# Fitting a minibinder to a halobacterial PemK/MazF toxin

A tryptophan, with its broad aromatic ring, stands out on a strand of our target, a type II toxin-antitoxin system PemK/MazF family toxin from Halobacteria. Around it lie loops and a helical stretch rich in leucine. Nobody has measured binding here: every structure and outcome below is a computer prediction.

Target sequence: MKRDADGEIVAFERGDVVWGVDPFKQDSHGTTESPDGGVAPRPWLVISTEAVPFHPEQYLCLTLTTRTWHEDAIPLAADDWVVGGAPAESSILPWSLSAIKHTFLDTTGELVARLDSVPDDDLPETGYQGQLDAAVTDAATQHIIDYLDASLHA

Starting 73-residue minibinder: MSEEQKKKYKRALYIARFLIRVYGYDPEAMKKLEKIVEALEKKDPDEAMKLIKEFLKTIPKSQRDILELFEDL

This is the structural model for those sequences.
């Protein structure tokens, strides 16, 4: 991720994994049949760069999950993380493409501002799970490209 | 505070900021999260962690990925 001189996050970068909630989109569990009936937070892998319109206000993302049931899911090893990691085995879902606003990945508010006044020398950035290596990010991106290319040549 | 208490305080601070960013859209969650913030403002990491654990119990079981992020608590 990129920060300004004040330390505020101004952009997430390709490979960043960030937890967020899109309040305008029902999650895959947030349909009328969802037990919680609400919006669930998800970890989002940023796969876009400045080449995509509206960067850094919006990103193209894939989600991660610990619930791997499809053979096309890309399992992550510890070595796939350049920064951070996951507490359990996670997979990238290469079909889970979504456009996610920056403000849903970097949510701020009065309660966070109250905690930001507390001194903190070495606290990891909240909501930021880490960054994946370019090779696995590229592999995930190639999966979605292959899906779309197959449709063009069908 | 002891070094152990300082580590617990930093961990509670990280978890509280994460939960606010993720669940801060829900007004009922905000009420509970404010109590955690108050404990941290008073430099009471034991109370803050207690309240964090209580908050995590209110998260629907269907949100497994987020519960696994904190299952060592």
């Amino acid at each position: 991720m990129k920060r300004d001189a004040d330390g505020e996050i101004v952009a997430f970068e390709r490979g960043d994994v960030v937890w967020g909630v899109d309040p305008f989109k029902q999650d895959s569990h947030g349909t009328t049949e969802s037990p919680d009936g609400g919006v669930a937070p998800r970890p989002w892998l940023v796969i876009s760069t400045e080449a995509v319109p509206f960067h850094p206000e919006q990103y193209l993302c894939l989600t991660l999950t610990t619930r791997t049931w499809h053979e096309d899911a890309i399992p992550l090893a510890a070595d796939d993380w350049v920064v951070g990691g996951a507490p359990a085995e996670s997979s990238i879902l290469p079909w889970s493409l979504s456009a996610i606003k920056h403000t849903f990945l970097d949510t701020t508010g009065e309660l966070v501002a109250r905690l930001d006044s507390v001194p903190d020398d070495d606290l990891p950035e909240t909501g930021y799970q880490g960054q994946l290596d370019a090779a696995v990010t590229d592999a995930a991106t190639q999966h979605i490209i292959d899906y779309l290319d197959a449709s063009l040549h069908a | 505070m002891s070094e152990e208490q300082k580590k617990k305080y930093k961990r509670a601070l990280y978890i509280a900021r994460f939960l606010i960013r993720v669940y801060g859209y829900d007004p009922e969650a905000m009420k509970k999260l404010e109590k955690i913030v108050e404990a941290l403002e008073k430099k009471d990491p034991d109370e803050a962690m207690k309240l964090i654990k209580e908050f995590l119990k209110t998260i629907p079981k269907s949100q497994r990925d987020i519960l696994e992020l904190f299952e060592d608590l």

Every substitution is in the binder. Each variant is built on, and compared with, the template, meaning the best design up to that point. The first template is the starting design, which the model cannot place on the target with confidence.

## 1. E34L

Does E34L cost us any predicted binding? Yes, binding is lost. Leucine replaces a charged side chain in the binder's second helix with a hydrophobic one. Neither design has a reliable pose, so contacts cannot explain the decline.

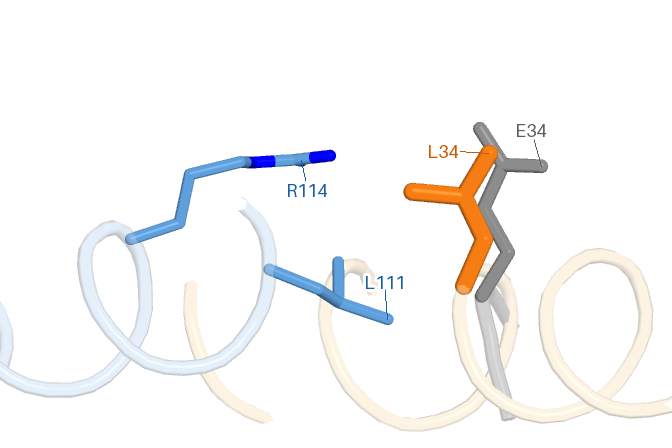
E34L near target L111 and R114, with the old side chain gray, the new one orange and target residues blue. Throughout, dashed lines are the polar contacts of just the one model drawn; the text counts only contacts that most of the models share.

## 2. L13V + F18P

Does L13V + F18P improve predicted binding? No, it makes it worse. Both substitutions shrink hydrophobic side chains in the first helix, and proline may also disrupt its backbone. The pose remains uncertain, and we cannot separate their effects.

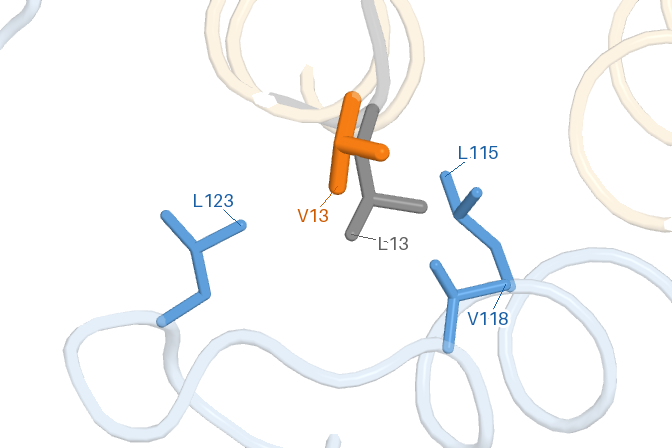
L13V near target L115, V118 and L123, with the old binder overlaid on the new pose.

## 3. R64K

Is complex formation favoured or disfavoured by R64K? Neither; it is predicted to be about the same. The fourth helix keeps its positive charge, and the binder still has no clear placement.

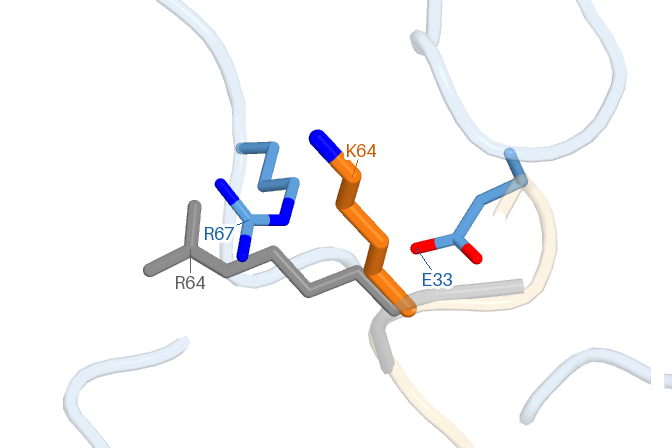
R64K with target E33 and R67.

## 4. I20L

How does I20L change predicted binding? It leaves it much as it is. Leucine matches isoleucine in size but branches farther from the backbone of the first helix. No dependable pose emerges, and the template stays.

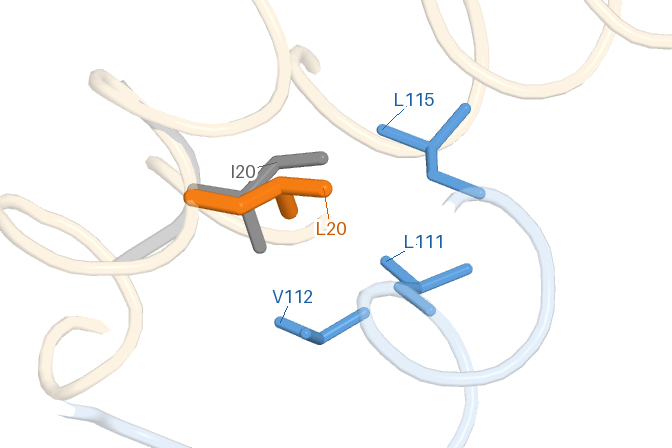
I20L beside target L111, V112 and L115.

## 5. A16G + R64Q

Does A16G + R64Q retain, exceed or fall short of the template's predicted binding? It roughly retains it. The first helix loses a methyl group and the fourth a charge. With both designs poorly placed, this says little about either position.

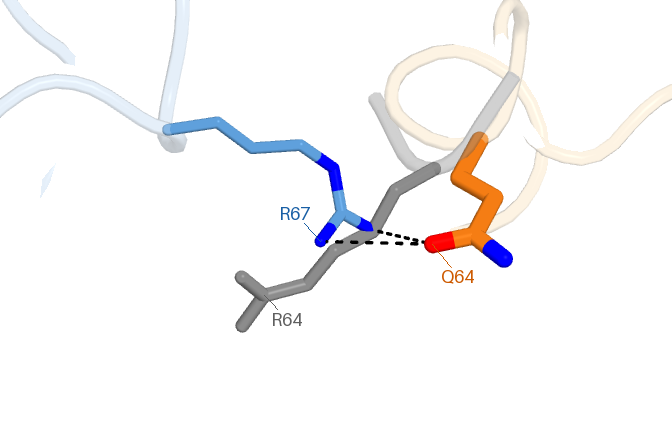
R64Q near target R67.

## 6. F18L + L69Q

Would you expect F18L + L69Q to loosen the binder's hold? Yes, the modelled hold loosens. The first helix gives up an aromatic ring, and a leucine in the fourth turns polar. Lost hydrophobic surface could be responsible, but there are no trustworthy contacts to check.

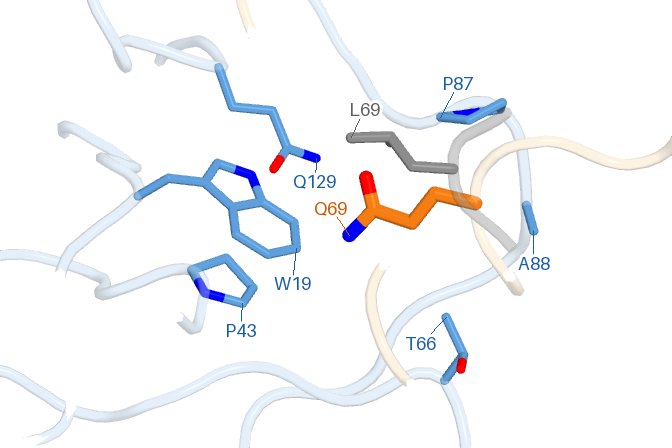
L69Q among target residues including W19, T66 and P87.

## 7. I20V

Does I20V cost us anything in predicted binding? No, it gains binding, and a confident pose appears for the first time. The binder's V20 nestles against target L111, V112 and L115.

Valine is just one carbon smaller than isoleucine or leucine, neither of which gave such a pose. We can infer that this hydrophobic patch leaves limited room. This variant becomes the template.

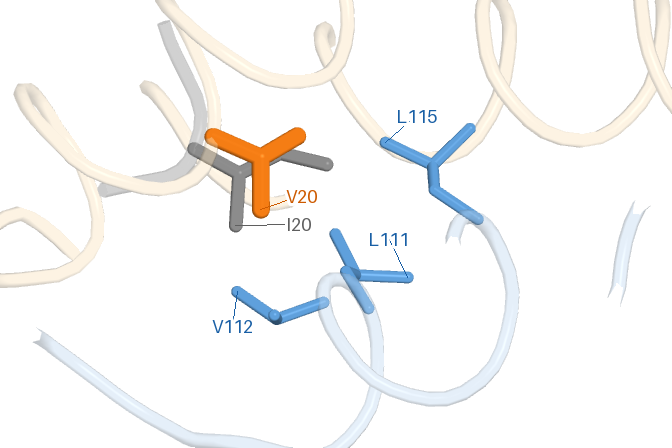
I20V facing target L111, V112 and L115.

## 8. K10R + L13E

Does K10R + L13E improve predicted binding? No, it makes it far worse, and the pose becomes unreliable. In the template's first helix, K10 lies against target D120 and forms a salt bridge with D122, while L13 rests on target V118 and L123.

Arginine preserves the charge, whereas glutamate brings a negative charge to hydrophobic partners beside an acidic loop. L13E is the likelier culprit, though it is not tested alone.

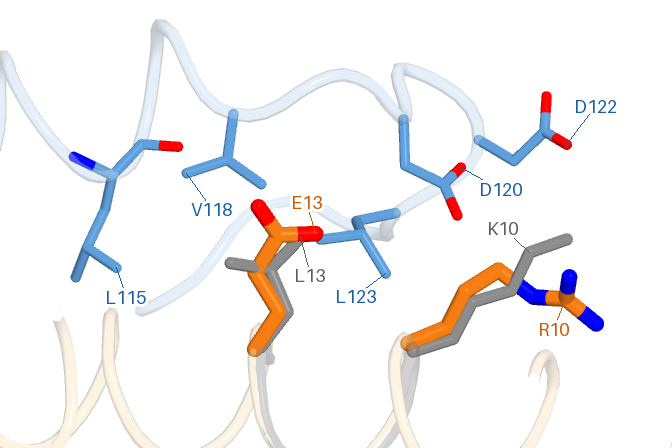
K10R + L13E overlaid on the template's pose, near target V118, D120, D122 and L123.

## 9. V20L + Y25F + K32E

Is complex formation favoured or disfavoured by V20L + Y25F + K32E? It is strongly disfavoured in the prediction, with no convincing pose left. Leucine adds bulk where the binder's V20 meets target L111, V112 and L115. The binder's loop residue Y25, which touches target V21 and V39, loses its hydroxyl, while K32 in the second helix reverses charge but has no lasting contact to lose.

Crowding at position 20 would agree with variants 4 and 7, although the other substitutions may contribute.

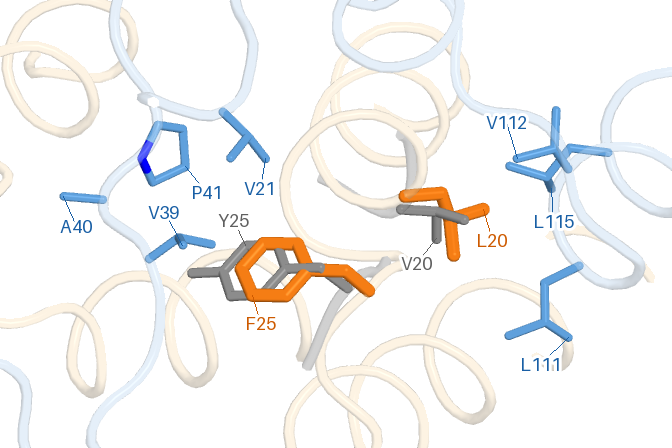
V20L + Y25F with target residues including V21, V39, L111, V112 and L115.

## 10. K10E + Y14E + L69M

How does K10E + Y14E + L69M change predicted binding? It erodes it, and the placement turns uncertain. In the template, the binder's K10 pairs with target D122, its Y14 lies on target P124 and T126, and its L69 meets target W19 and P87.

The new glutamates face an already acidic loop, so repulsion is plausible. Losing the tyrosine ring or reshaping the side chain at position 69 could also matter.

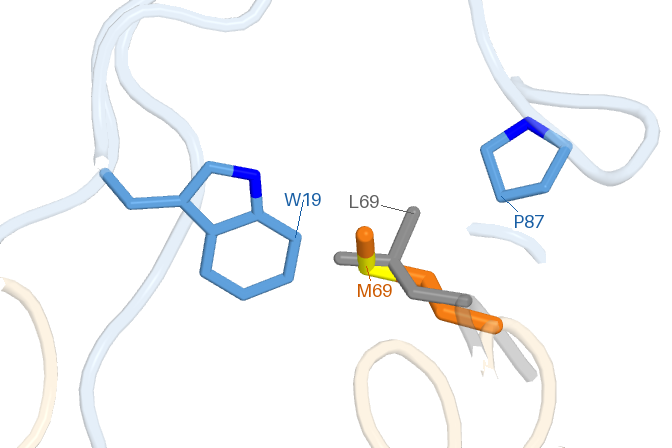
L69M beside target W19 and P87.

## 11. E34Y

Does E34Y retain, exceed or fall short of the template's predicted binding? It falls short. The binder's E34 touches target L111 and forms a salt bridge with R114. Tyrosine keeps the L111 contact and gives up the bridge, instead leaning on and hydrogen-bonding to target E110.

Elsewhere, the binder's R17 gains hydrogen bonds to the target backbone at L115 and V118, and its R21 at T107. New contacts evidently need not mean a better design, and these do not explain the decline.

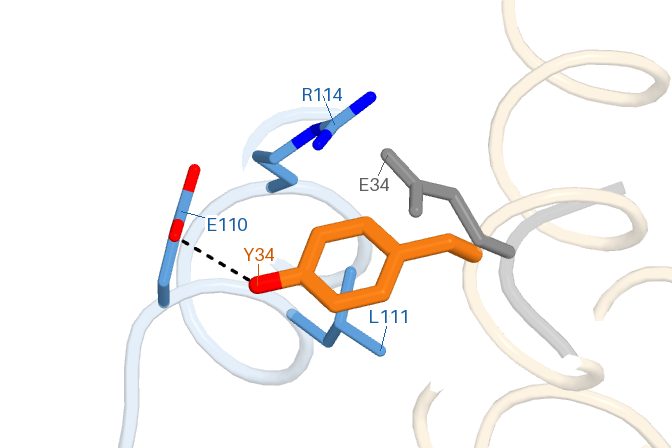
E34Y with target E110, L111 and R114.

## 12. R21K + E34L + S62N

Would you expect R21K + E34L + S62N to loosen the hold? No, it is predicted to tighten it greatly. In the first helix, R21 has a salt bridge to target D106 and touches V112. K21 instead hydrogen-bonds to the target backbone at L105 and T126, while its own backbone bonds to target T107. Lysine's compact charged tip may suit these backbone oxygens.

The binder's L34 only grazes target L111 and R114, abandoning the salt bridge, and its loop residue N62 reaches target E33, where serine had no steady partner. Binder R17 also gains a bond to the backbone of target L115, while binder Y25 and D65 pick up target P23 and E33, respectively.

No single substitution can take the credit, and E34L alone was unfavourable in the starting design. All three enter the template.

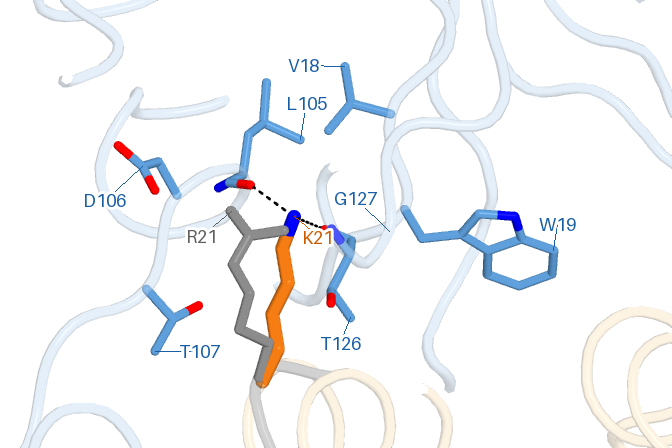
R21K among target residues including L105, D106, T107 and T126.

## 13. M30A + E71Q

Does M30A + E71Q cost us any predicted binding? No, it gains binding. In the second helix, M30 rests on target L111, which alanine hardly reaches. The binder's loop position 71 has no persistent contact before or after.

Binder Y14 and F18 gain backbone hydrogen bonds with target T126, while binder A16 loses touch with target L115. Perhaps the first helix settles differently, or less negative charge suits this acidic target. Both substitutions are carried forward.

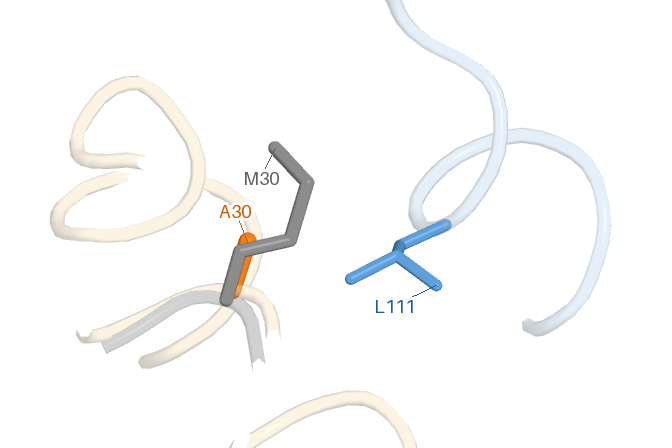
M30A beside target L111.

## 14. Y9Q + V20A + R64P

Does Y9Q + V20A + R64P improve predicted binding? No, it makes it much worse, and the binder loses its defined position. In the template, the binder's Y9 covers target V118, its V20 meets target L111, V112 and L115, and its R64 lies along target R67.

Glutamine removes a ring, alanine may underfill the hydrophobic patch, and proline constrains the start of the fourth helix. Any of these could hurt.

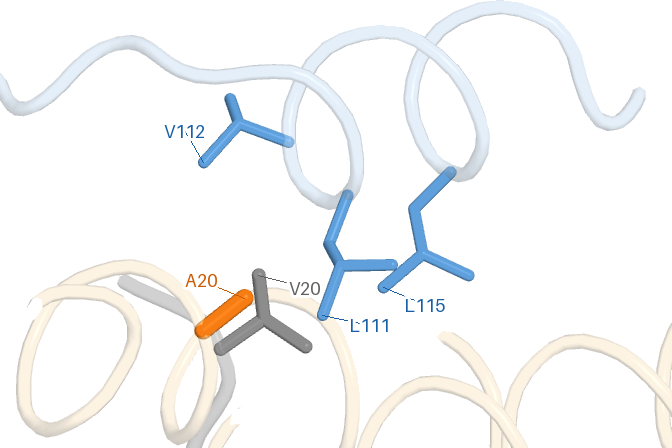
V20A overlaid on the template's pose, facing target L111, V112 and L115.

## 15. R64K

Is complex formation favoured or disfavoured by R64K on this template? It is predicted to be strongly disfavoured. The binder's R64 lies against target R67 despite their like charges. Lysine keeps that contact without the close approach of charges, yet the backbone hydrogen bonds from binder Y14 and F18 to target T126 disappear.

Arginines can stack their flat ends, which might steady the complex. That would fit the neutral results of variants 3 and 5, which had no settled pose to disturb.

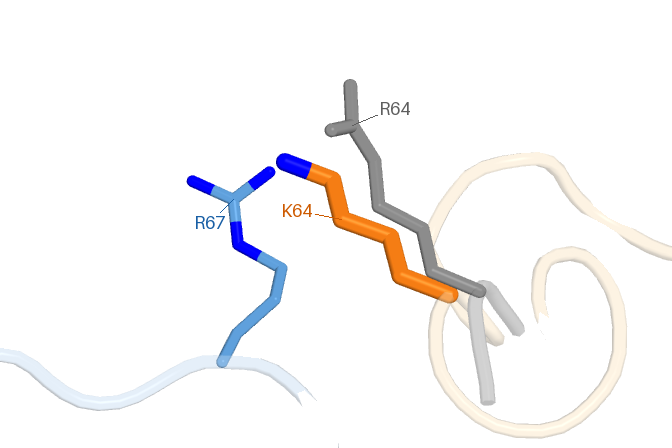
R64K alongside target R67.

## 16. V22E + D65Y

How does V22E + D65Y change predicted binding? It erodes it severely, leaving no credible pose. In the template's first helix, V22 sits on target W19 and P41. In the fourth, D65, although close to the like-charged target E33, forms a salt bridge with target R42 and hydrogen bonds with target T65 and T66.

The variant puts a charge on a hydrophobic surface and a bulky ring in a polar network. Either mismatch might be enough.

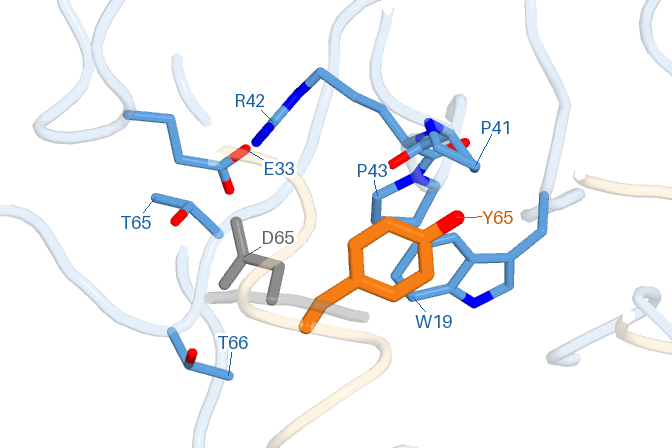
D65Y overlaid on the template's pose, among target residues including R42, T65 and T66.

## 17. Y9F + K21S

Does Y9F + K21S retain, exceed or fall short of the template's predicted binding? It falls far short. The binder's F9 still covers target V118, as tyrosine does. Its S21 keeps the backbone bond to target T107 and touches T126, but lacks lysine's bonds to the backbone of target L105 and T126.

Binder Y14 also loses its bond to target T126, and new contacts from binder K10, A16 and D65 do not compensate. Serine's short reach is the likelier cause, though Y9F is not ruled out.

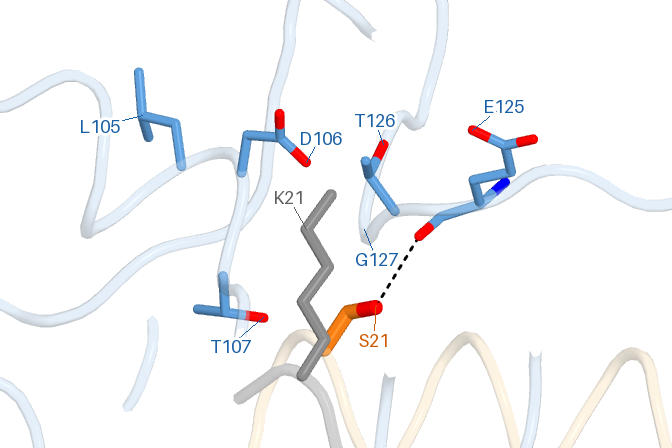
K21S with target residues including L105, T107 and T126.

## 18. Y14K + M49F + Q63D

Would you expect Y14K + M49F + Q63D to loosen the hold? Yes, it loosens sharply in the model, and the pose is no longer dependable. In the template, the binder's Y14 lies over target P124 and T126, and its loop residue Q63 touches target A40 and hydrogen-bonds to the backbone of V39. M49, in the third helix, makes no regular contact.

Lysine lacks a ring to lay on proline, aspartate lacks glutamine's hydrogen-bond donor, and phenylalanine might disturb the binder's fold. We cannot tell which matters most.

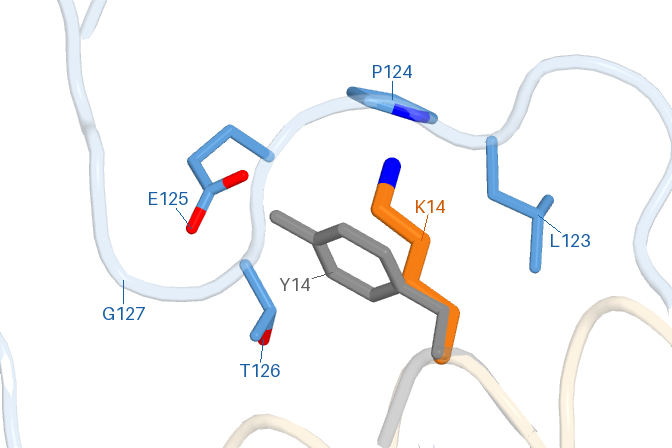
Y14K overlaid on the template's pose, near target residues including P124 and T126.

## What this target wants

The best design is variant 13, carrying I20V + R21K + M30A + E34L + S62N + E71Q. It has a confident modelled interface and is predicted to bind far better than the start.

Final sequence: MSEEQKKKYKRALYIARFLVKVYGYDPEAAKKLLKIVEALEKKDPDEAMKLIKEFLKTIPKNQRDILELFQDL

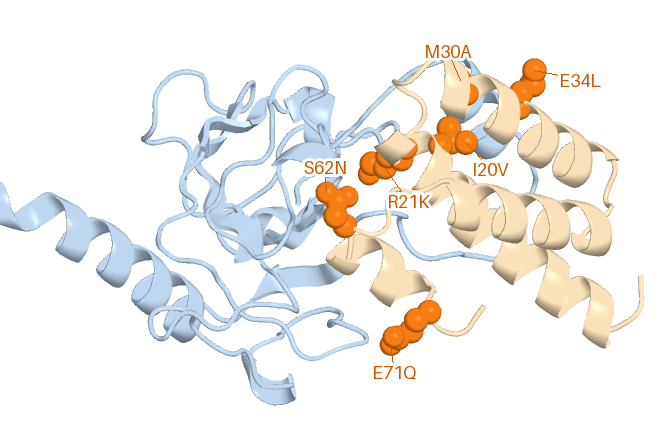
The final complex, with the target pale blue, the binder pale orange and side chains that differ from the start shown as orange spheres.

The predictions favour a first helix with a compact hydrophobic side chain at position 20, specifically valine, against target L111, V112 and L115. Next to it, they favour K21 reaching the backbone of target L105 and T126. Binder Y9, L13 and Y14 cover the target's V118 to T126 loop, while binder R17 bonds to its backbone and pairs with D120.

Hydrophobic binder residues F18, V22, I66 and L69 surround target W19. Nearby, the models favour polar partners: binder Q63 for the backbone of target V39, D65 for target R42, T65 and T66, and R64 against target R67. Salt bridges from binder E41 to target R114 and from binder E68 to target R67 complete the interface.

The predictions argue against larger side chains at position 20, tyrosine at 34 and lysine at 64. Less certainly, since these substitutions come in groups, they discourage shortening residue 20 or 21, replacing Y14 or D65, and placing acidic residues against the target's acidic loop or hydrophobic patches.